A minibinder against a glycosyl transferase family 28 protein

The starting design is an 80-residue minibinder with three helices and one strand. The strand pairs with target strands on both sides, while the helices lie against the neighboring surface. The target is a glycosyl transferase family 28 C-terminal domain-containing protein from Chloroflexota. All structures and outcomes here are computed predictions, and none has been measured.

Target sequence: MGPLEETALAIAEARLPITLVVIAGRNQKLKARLEARTWPIPAFVYGFVRDMPTFMRAADVLVTKAGPGTISEALNASLPMILYSRLPGQEDGNIPYVTENGAGIWAPSVPKIVSALRYWQTNRAAYAQARQACREMARPTAARDIARCLMERLQTLQRHPPATPAQIASVEDQ

Starting design: QPLKYRLTKAFREVYRERYLGNSEYYEDLDEIILIINEENKELYERYFELMERFEEAEDEEEQEAIFRRILDVLDKLERR

Here is the predicted structure of the unmutated complex.
């Protein structure tokens, strides 16, 4: 039983008023084991997902290893984190970067993970502070900014037709 | 309105290329647990229903309409 499966089961056994989304990635054997299990709380099991940032935006808390890509995307999603281990070969700077800025909790054991979840369940001000810390640390990607800008211009063009380029060029040629 | 559909398609393509085509990014995010609080369950279910419809849609106008709804749900989740 791997760390993801053990962690998800232990969270589920705490029977908090939550729903789990467990993403097994490319590990099809893990996915099959998770799908075959009877869960004591609502749980959704996914394999490989192509649109992880939108999954994160739908969620309230992330429970994960301290990977730099995972942390960066969670911050962009305003998603408070519970970090339970380091990635192999990873420098330890990721953990204090998240925890010292208030965006997450270091919880290197199942009891500490469950305690952190209970803490944010029962202390909504602390949870809101963690979300705000994520927003302050976030570094949105240029693609997301460009996409937002394009959508705003599309709405504007449909309401207010643009000026004729020939008219503008004629003025400048004089 | 061809310009509207072209801009919306360009947005989806830029977003897909930046997030969905980055294999290093996906490998880093492979195995995670996400928590949905009870009060957000309906928005979460709405989001995943729309995601499933988006993956199944083959018509560009249908894909655009679903994608706009996904963005609307995500905007509501950001305001929580």
């Amino acid at each position: 039983m791997g760390p993801l499966e053990e962690t998800a089961l232990a969270i589920a056994e705490a029977r908090l008023p939550i729903t789990l989304v467990v993403i097994a990635g490319r590990n099809q054997k893990l996915k099959a084991r998770l799908e075959a299990r009877t869960w004591p709380i609502p749980a959704f099991v996914y394999g490989f997902v192509r649109d992880m940032p939108t999954f994160m935006r739908a969620a309230d808390v992330l429970v994960t290893k301290a990977g730099p890509g995972t942390i960066s995307e969670a911050l962009n999603a305003s998603l408070p984190m519970i970090l339970y281990s380091r990635l192999p070969g990873q420098e330890d700077g990721n953990i204090p970067y998240v925890t010292e800025n208030g965006a997450g909790i270091w919880a290197p054991s199942v009891p500490k993970i469950v305690s952190a979840l209970r803490y944010w369940q029962t202390n909504r001000a602390a949870y809101a502070q963690a979300r705000q810390a994520c927003r302050e640390m976030a570094r949105p990607t240029a693609a997301r900014d460009i996409a937002r800008c394009l959508m705003e211009r599309l709405q504007t063009l449909q309401r207010h037709p643009p000026a004729t380029p020939a008219q503008i060029a004629s003025v400048e040629d004089q | 309105q061809p310009l509207k559909y072209r801009l919306t398609k360009a947005f989806r393509e830029v977003y897909r290329e930046r997030y969905l085509g980055n294999s290093e990014y996906y490998e880093d995010l492979d195995e995670i647990i996400l928590i949905i609080n009870e009060e957000n369950k309906e928005l979460y279910e709405r989001y995943f229903e729309l995601m499933e419809r988006f993956e199944e849609a083959e018509d560009e106008e249908e894909q655009e309409a679903i994608f706009r709804r996904i963005l609307d749900v995500l905007d509501k989740l950001e305001r929580r």

Binder residues I32 to I36 form the strand, running between target T19 to I23 and D60 to V63. Each variant changes the binder of the current lead, the best design so far.

The first change is F11Y, in the first helix, where phenylalanine grazes target L150. The variant outperforms the start in silico and becomes the current lead. Tyrosine rests against L150 and hydrogen bonds to target T54, so the gain probably comes from adding a polar anchor while keeping the ring.

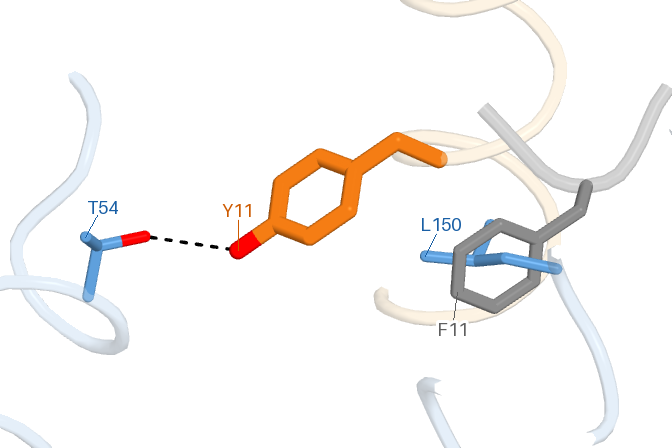
F11Y beside target T54 and L150, with the old side chain gray, the new one orange and target residues blue. In every panel, a dashed line is a polar contact in that particular model; the description keeps to bonds found in a majority of the models.

Next is Y19K+E39Y+D75N. Binder Y19 lies against target N76, A142 and I146, E39 in the second helix pairs with target R124, and D75 in the third skims target R144. This variant underperforms by a wide margin and is dropped. Lysine only brushes target R50, tyrosine replaces the R124 salt bridge with a hydrogen bond and packing, and asparagine finds no lasting partner. Lost aromatic packing and lost charge pairing could both contribute.

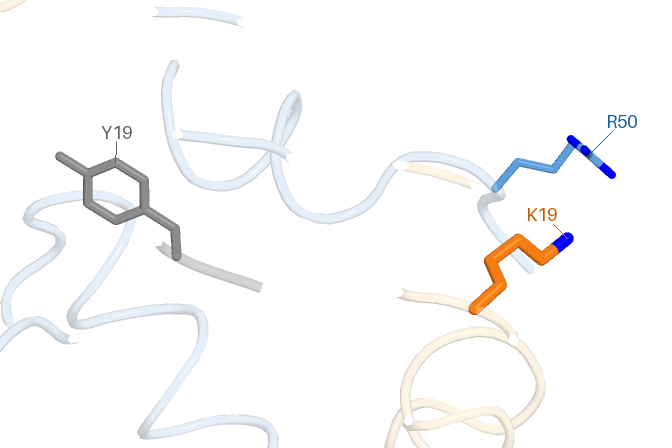
Y19K with target R50.

In I33Y+E64L, the strand's isoleucine starts among target L4, T7, A8, I11 and V63, and the third-helix glutamate hardly reaches target Q158. The pair underperforms the current lead. Tyrosine keeps those neighbors and adds target V22 and Y84, while leucine stays peripheral. The binder shifts, which suggests that the ring is too bulky for this pocket, although its effect is not isolated.

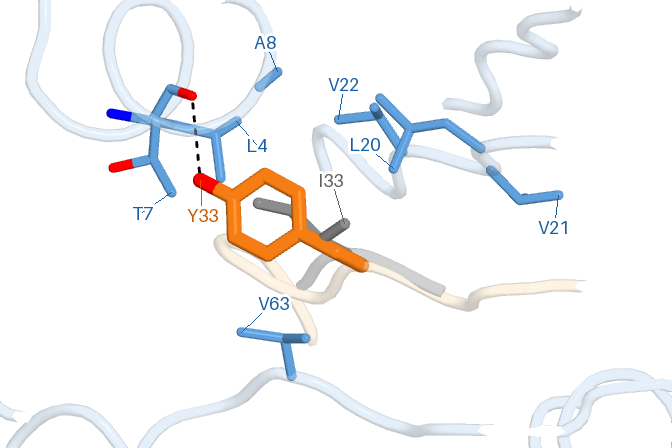
I33Y among target L4, T7, A8, V22 and V63.

D28N+I32S+F48V alters a loop aspartate paired with target R26, a strand isoleucine against target I23, M52, L62 and T64, and a second-helix phenylalanine on target F55. In silico it outperforms the current lead, and all three changes are carried forward. Asparagine meets target F48, serine preserves the backbone pairing with target I23, and valine has no steady contact. Binder I33 also reaches target L20. With so much hydrophobic packing given up, the contacts do not readily explain the gain.

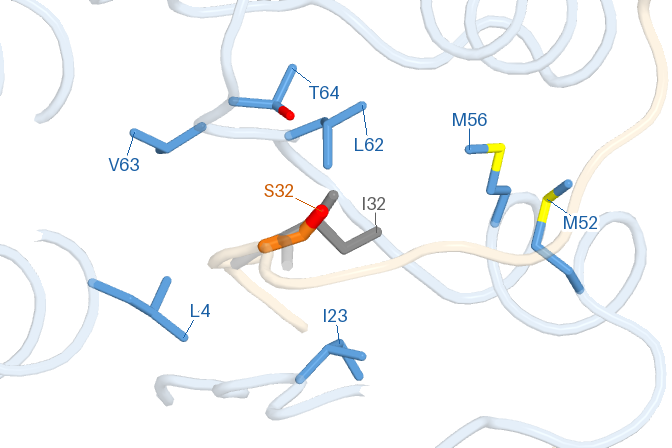
I32S with target I23, M52, L62 and T64.

Just beyond the strand, N37R replaces an asparagine that sits against target D60 and bonds to it through the backbone. The variant underperforms. Arginine retains D60 and extends to target R124 and Y127, bringing like charges together, while binder I33 loses packing with target L20 and V63. The long side chain may disturb how the adjoining strand sits.

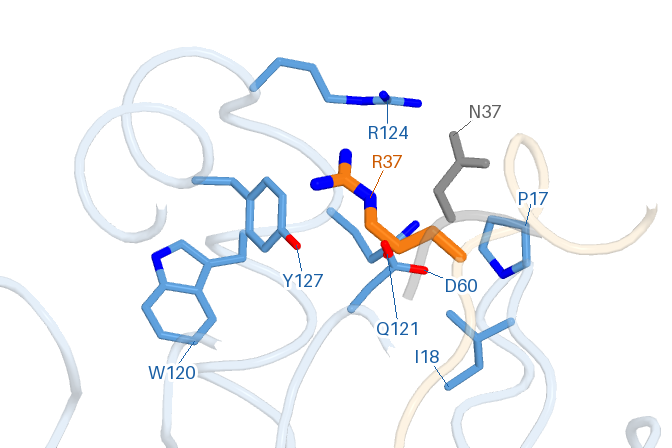
N37R near target D60, R124 and Y127.

Y19D+Y47S removes two helical tyrosines, the first now touching target I146 and the second target T54. The result underperforms the current lead. Aspartate holds no partner, serine just reaches target A58, and the binder moves. Either ring could have been steadying the helices.

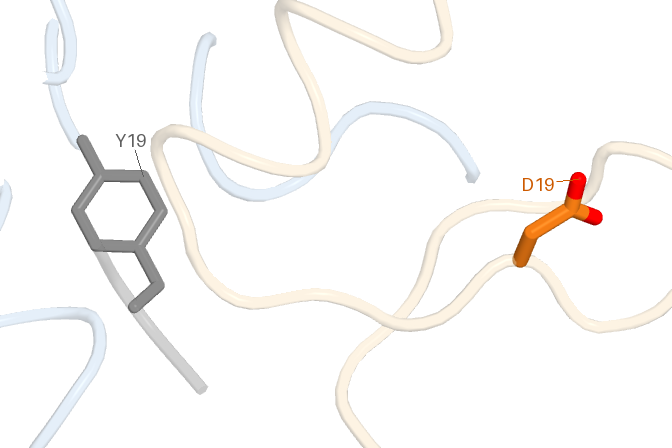
Y19D, with no target residue near enough to be drawn.

In the third helix, E78F replaces a glutamate that forms a salt bridge with target R57. Predicted performance is about level, and the change is not kept. The ring contacts target T54, R57, A143 and I146, so new packing seems to compensate for the lost charge pair.

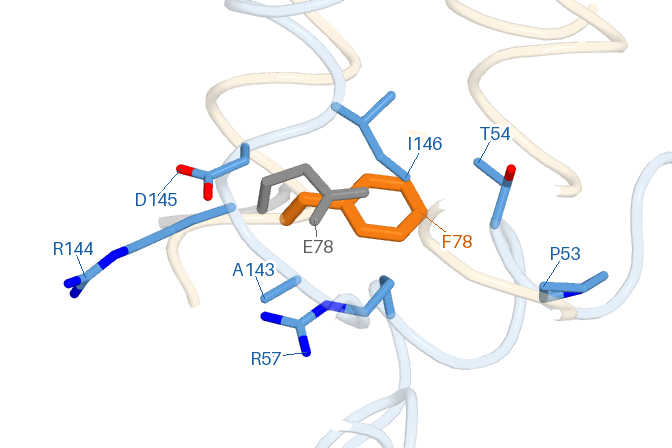
E78F with target T54, R57, A143 and I146.

A10P+R18Y falls in the first helix, where alanine lightly touches target L150, R153 and L157 and the arginine backbone bonds to target R139. This combination underperforms in silico. Tyrosine finds target A147, but proline has no stable contact, the pose shifts, and binder Y11, Y15 and Y19 all lose packing. Proline lacks the amide hydrogen that a helix needs, making distortion a plausible but unproven cause.

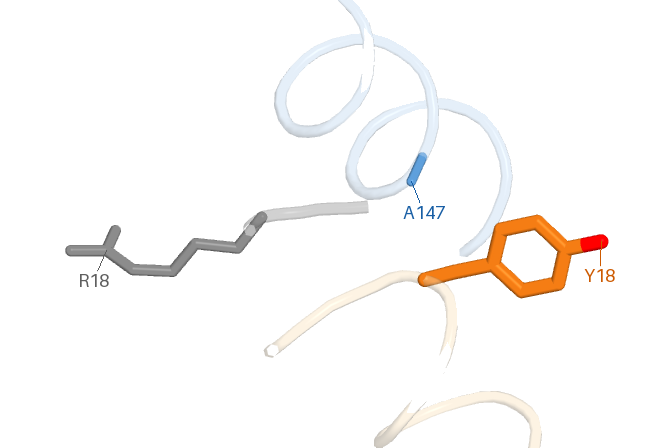
R18Y beside target A147.

Y15W+N28Y enlarges a first-helix residue on target P53 and a loop residue on target F48. It roughly matches the current lead, which stays. Tryptophan adds target R57, N76 and I146, and tyrosine hydrogen bonds to target R50. Binder Y19 meanwhile loses I146, so some of the new packing may simply replace the old.

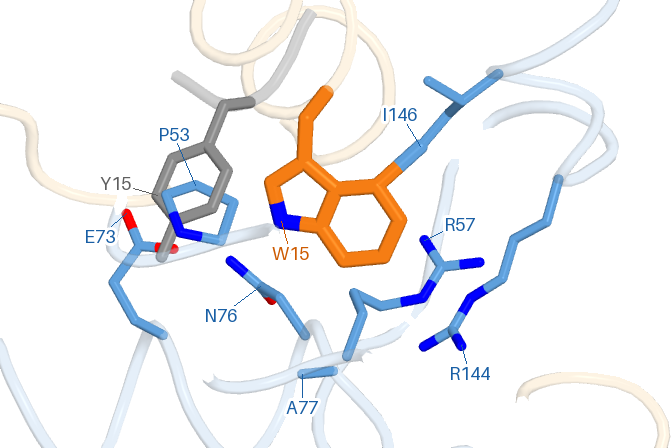
Y15W among target P53, R57, N76 and I146.

Y19D alone again removes the ring that touches target I146. The outcome is essentially unchanged, and the current lead is retained. Aspartate has no steady partner, but the binder resettles, with its L3 on target L154 and its Y15 on target E73. Y19 thus appears dispensable here, which points to Y47S, alone or in combination, as the liability in Y19D+Y47S.

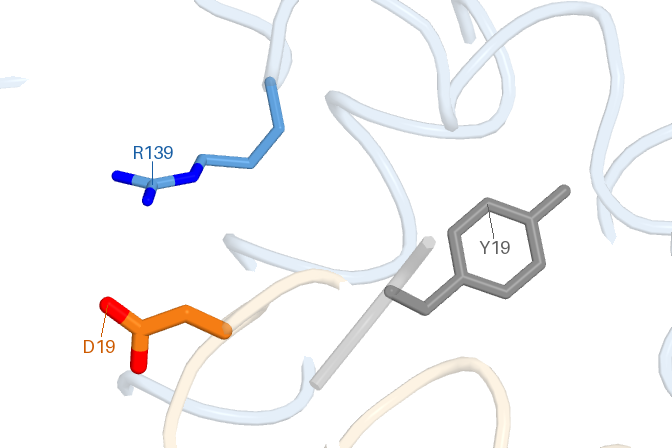
Y19D with target R139.

Y19F+K41F changes that same tyrosine on target I146, along with a second-helix lysine that has no regular contact. The variant outperforms the current lead and takes its place. Binder F19 settles on target P53, T54 and R57, while F41 covers target V21, F44 and F55. An aromatic ring suits that nonpolar patch and offers a likely explanation, though neither change is tested alone.

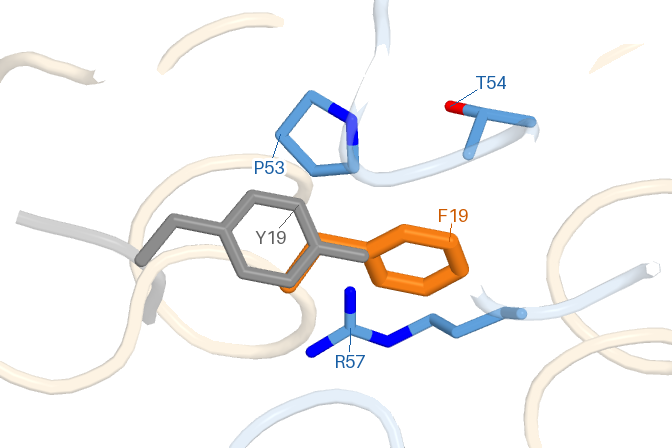
Y19F with target P53, T54 and R57.

Y25S+D30Q+N37R changes the loops flanking the strand. Tyrosine skims target E73, aspartate lies loosely along target I23 to R26, and the asparagine backbone bonds to target D60. Together the changes underperform. Serine meets target G69, glutamine bonds to target G25 and V49, and arginine forms a salt bridge with D60. Packing lost at binder F19, N28 and E31 may outweigh these additions.

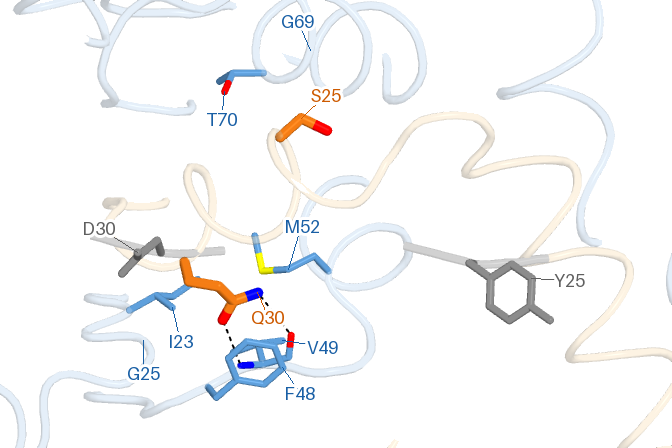
D30Q and Y25S with target G25, F48, V49 and G69.

In I36F+N40S, the strand's isoleucine initially touches target T19, A58 and A59, and the second-helix asparagine also touches A58. The variant underperforms in silico. Serine bonds to target D60, and phenylalanine reaches target V21 and F55, while binder F41 loses V21. The two rings may be competing for one patch.

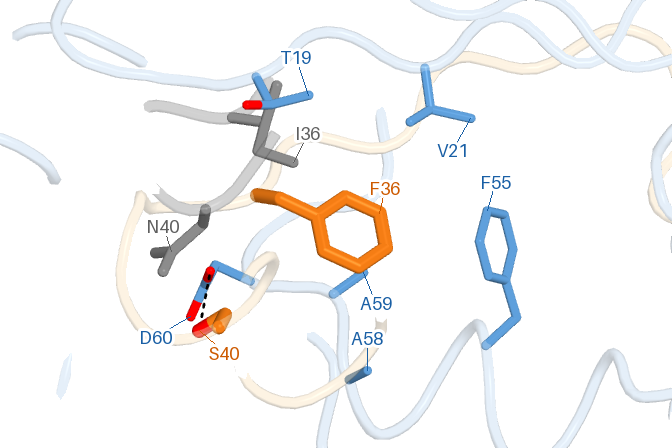
I36F and N40S with target T19, V21, F55 and D60.

E78V replaces a glutamate that has no persistent target contact in the current lead. It underperforms. Valine touches target R144, but binder L29 loses target L62 and binder L77 loses target R57. Unlike the phenylalanine tolerated in an earlier lead, valine branches close to the backbone, which may suit this helix poorly.

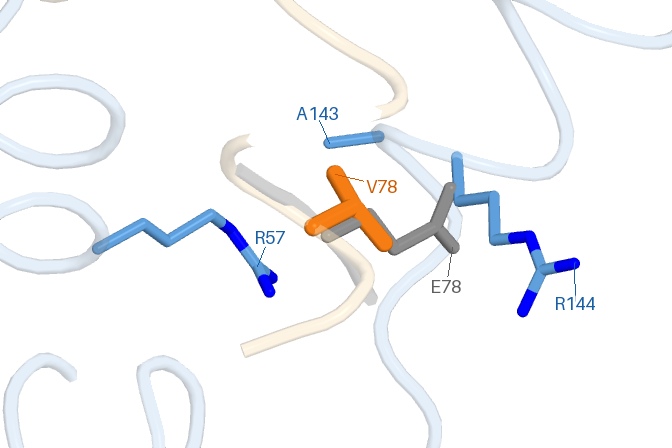
E78V near target R57, A143 and R144.

N37R is then made alone on this lead, where the asparagine backbone bonds to target D60. Once more the change underperforms. Arginine gains a salt bridge with D60, yet binder Y26 loses target M52 and binder L29 loses target L62. Repulsion from target R124 is not seen this time, so loosened packing elsewhere better fits all the variants carrying this change.

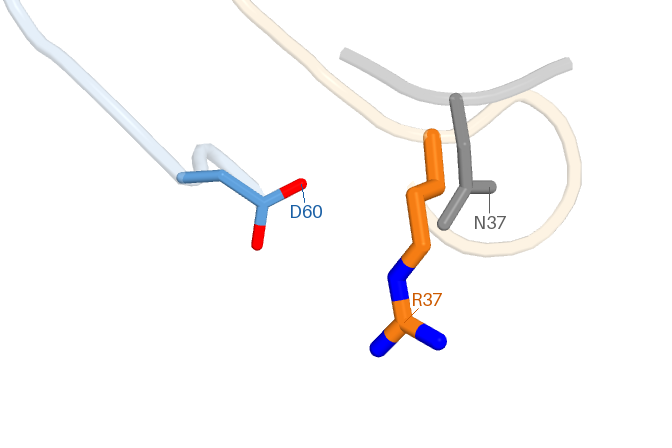
N37R beside target D60.

The best design overall is F11Y+Y19F+D28N+I32S+K41F+F48V, which far outperforms the start in silico and has a confidently predicted interface.

Final design: QPLKYRLTKAYREVYRERFLGNSEYYENLDESILIINEENFELYERYVELMERFEEAEDEEEQEAIFRRILDVLDKLERR

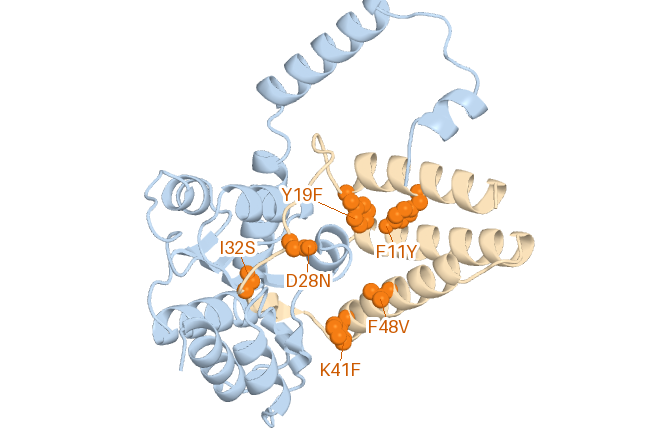
The final complex, with the target pale blue, the binder pale orange and side chains that differ from the start as orange spheres.

The predictions favor a binder whose residues 32 to 36 pair with the target's strands on both sides. Aliphatic I33, L34, I35 and I36 supply the packing, while position 32 can be a small serine that bonds to target T64. Around this core they favor aromatic side chains: binder F41 on target V21, F44 and F55, and binder Y15, F19 and Y47 around target P53 and T54, although position 19 can tolerate losing its ring. Tyrosine is preferred to phenylalanine at binder position 11.

The predictions disfavor arginine at binder position 37 and valine at 78. With less certainty, because the changes came in groups, they also disfavor large rings at 33 and 36, proline in the first helix, serine at 47, and the combination Y19K+E39Y+D75N. Added contacts tend to bring no predicted benefit when they displace packing already in place.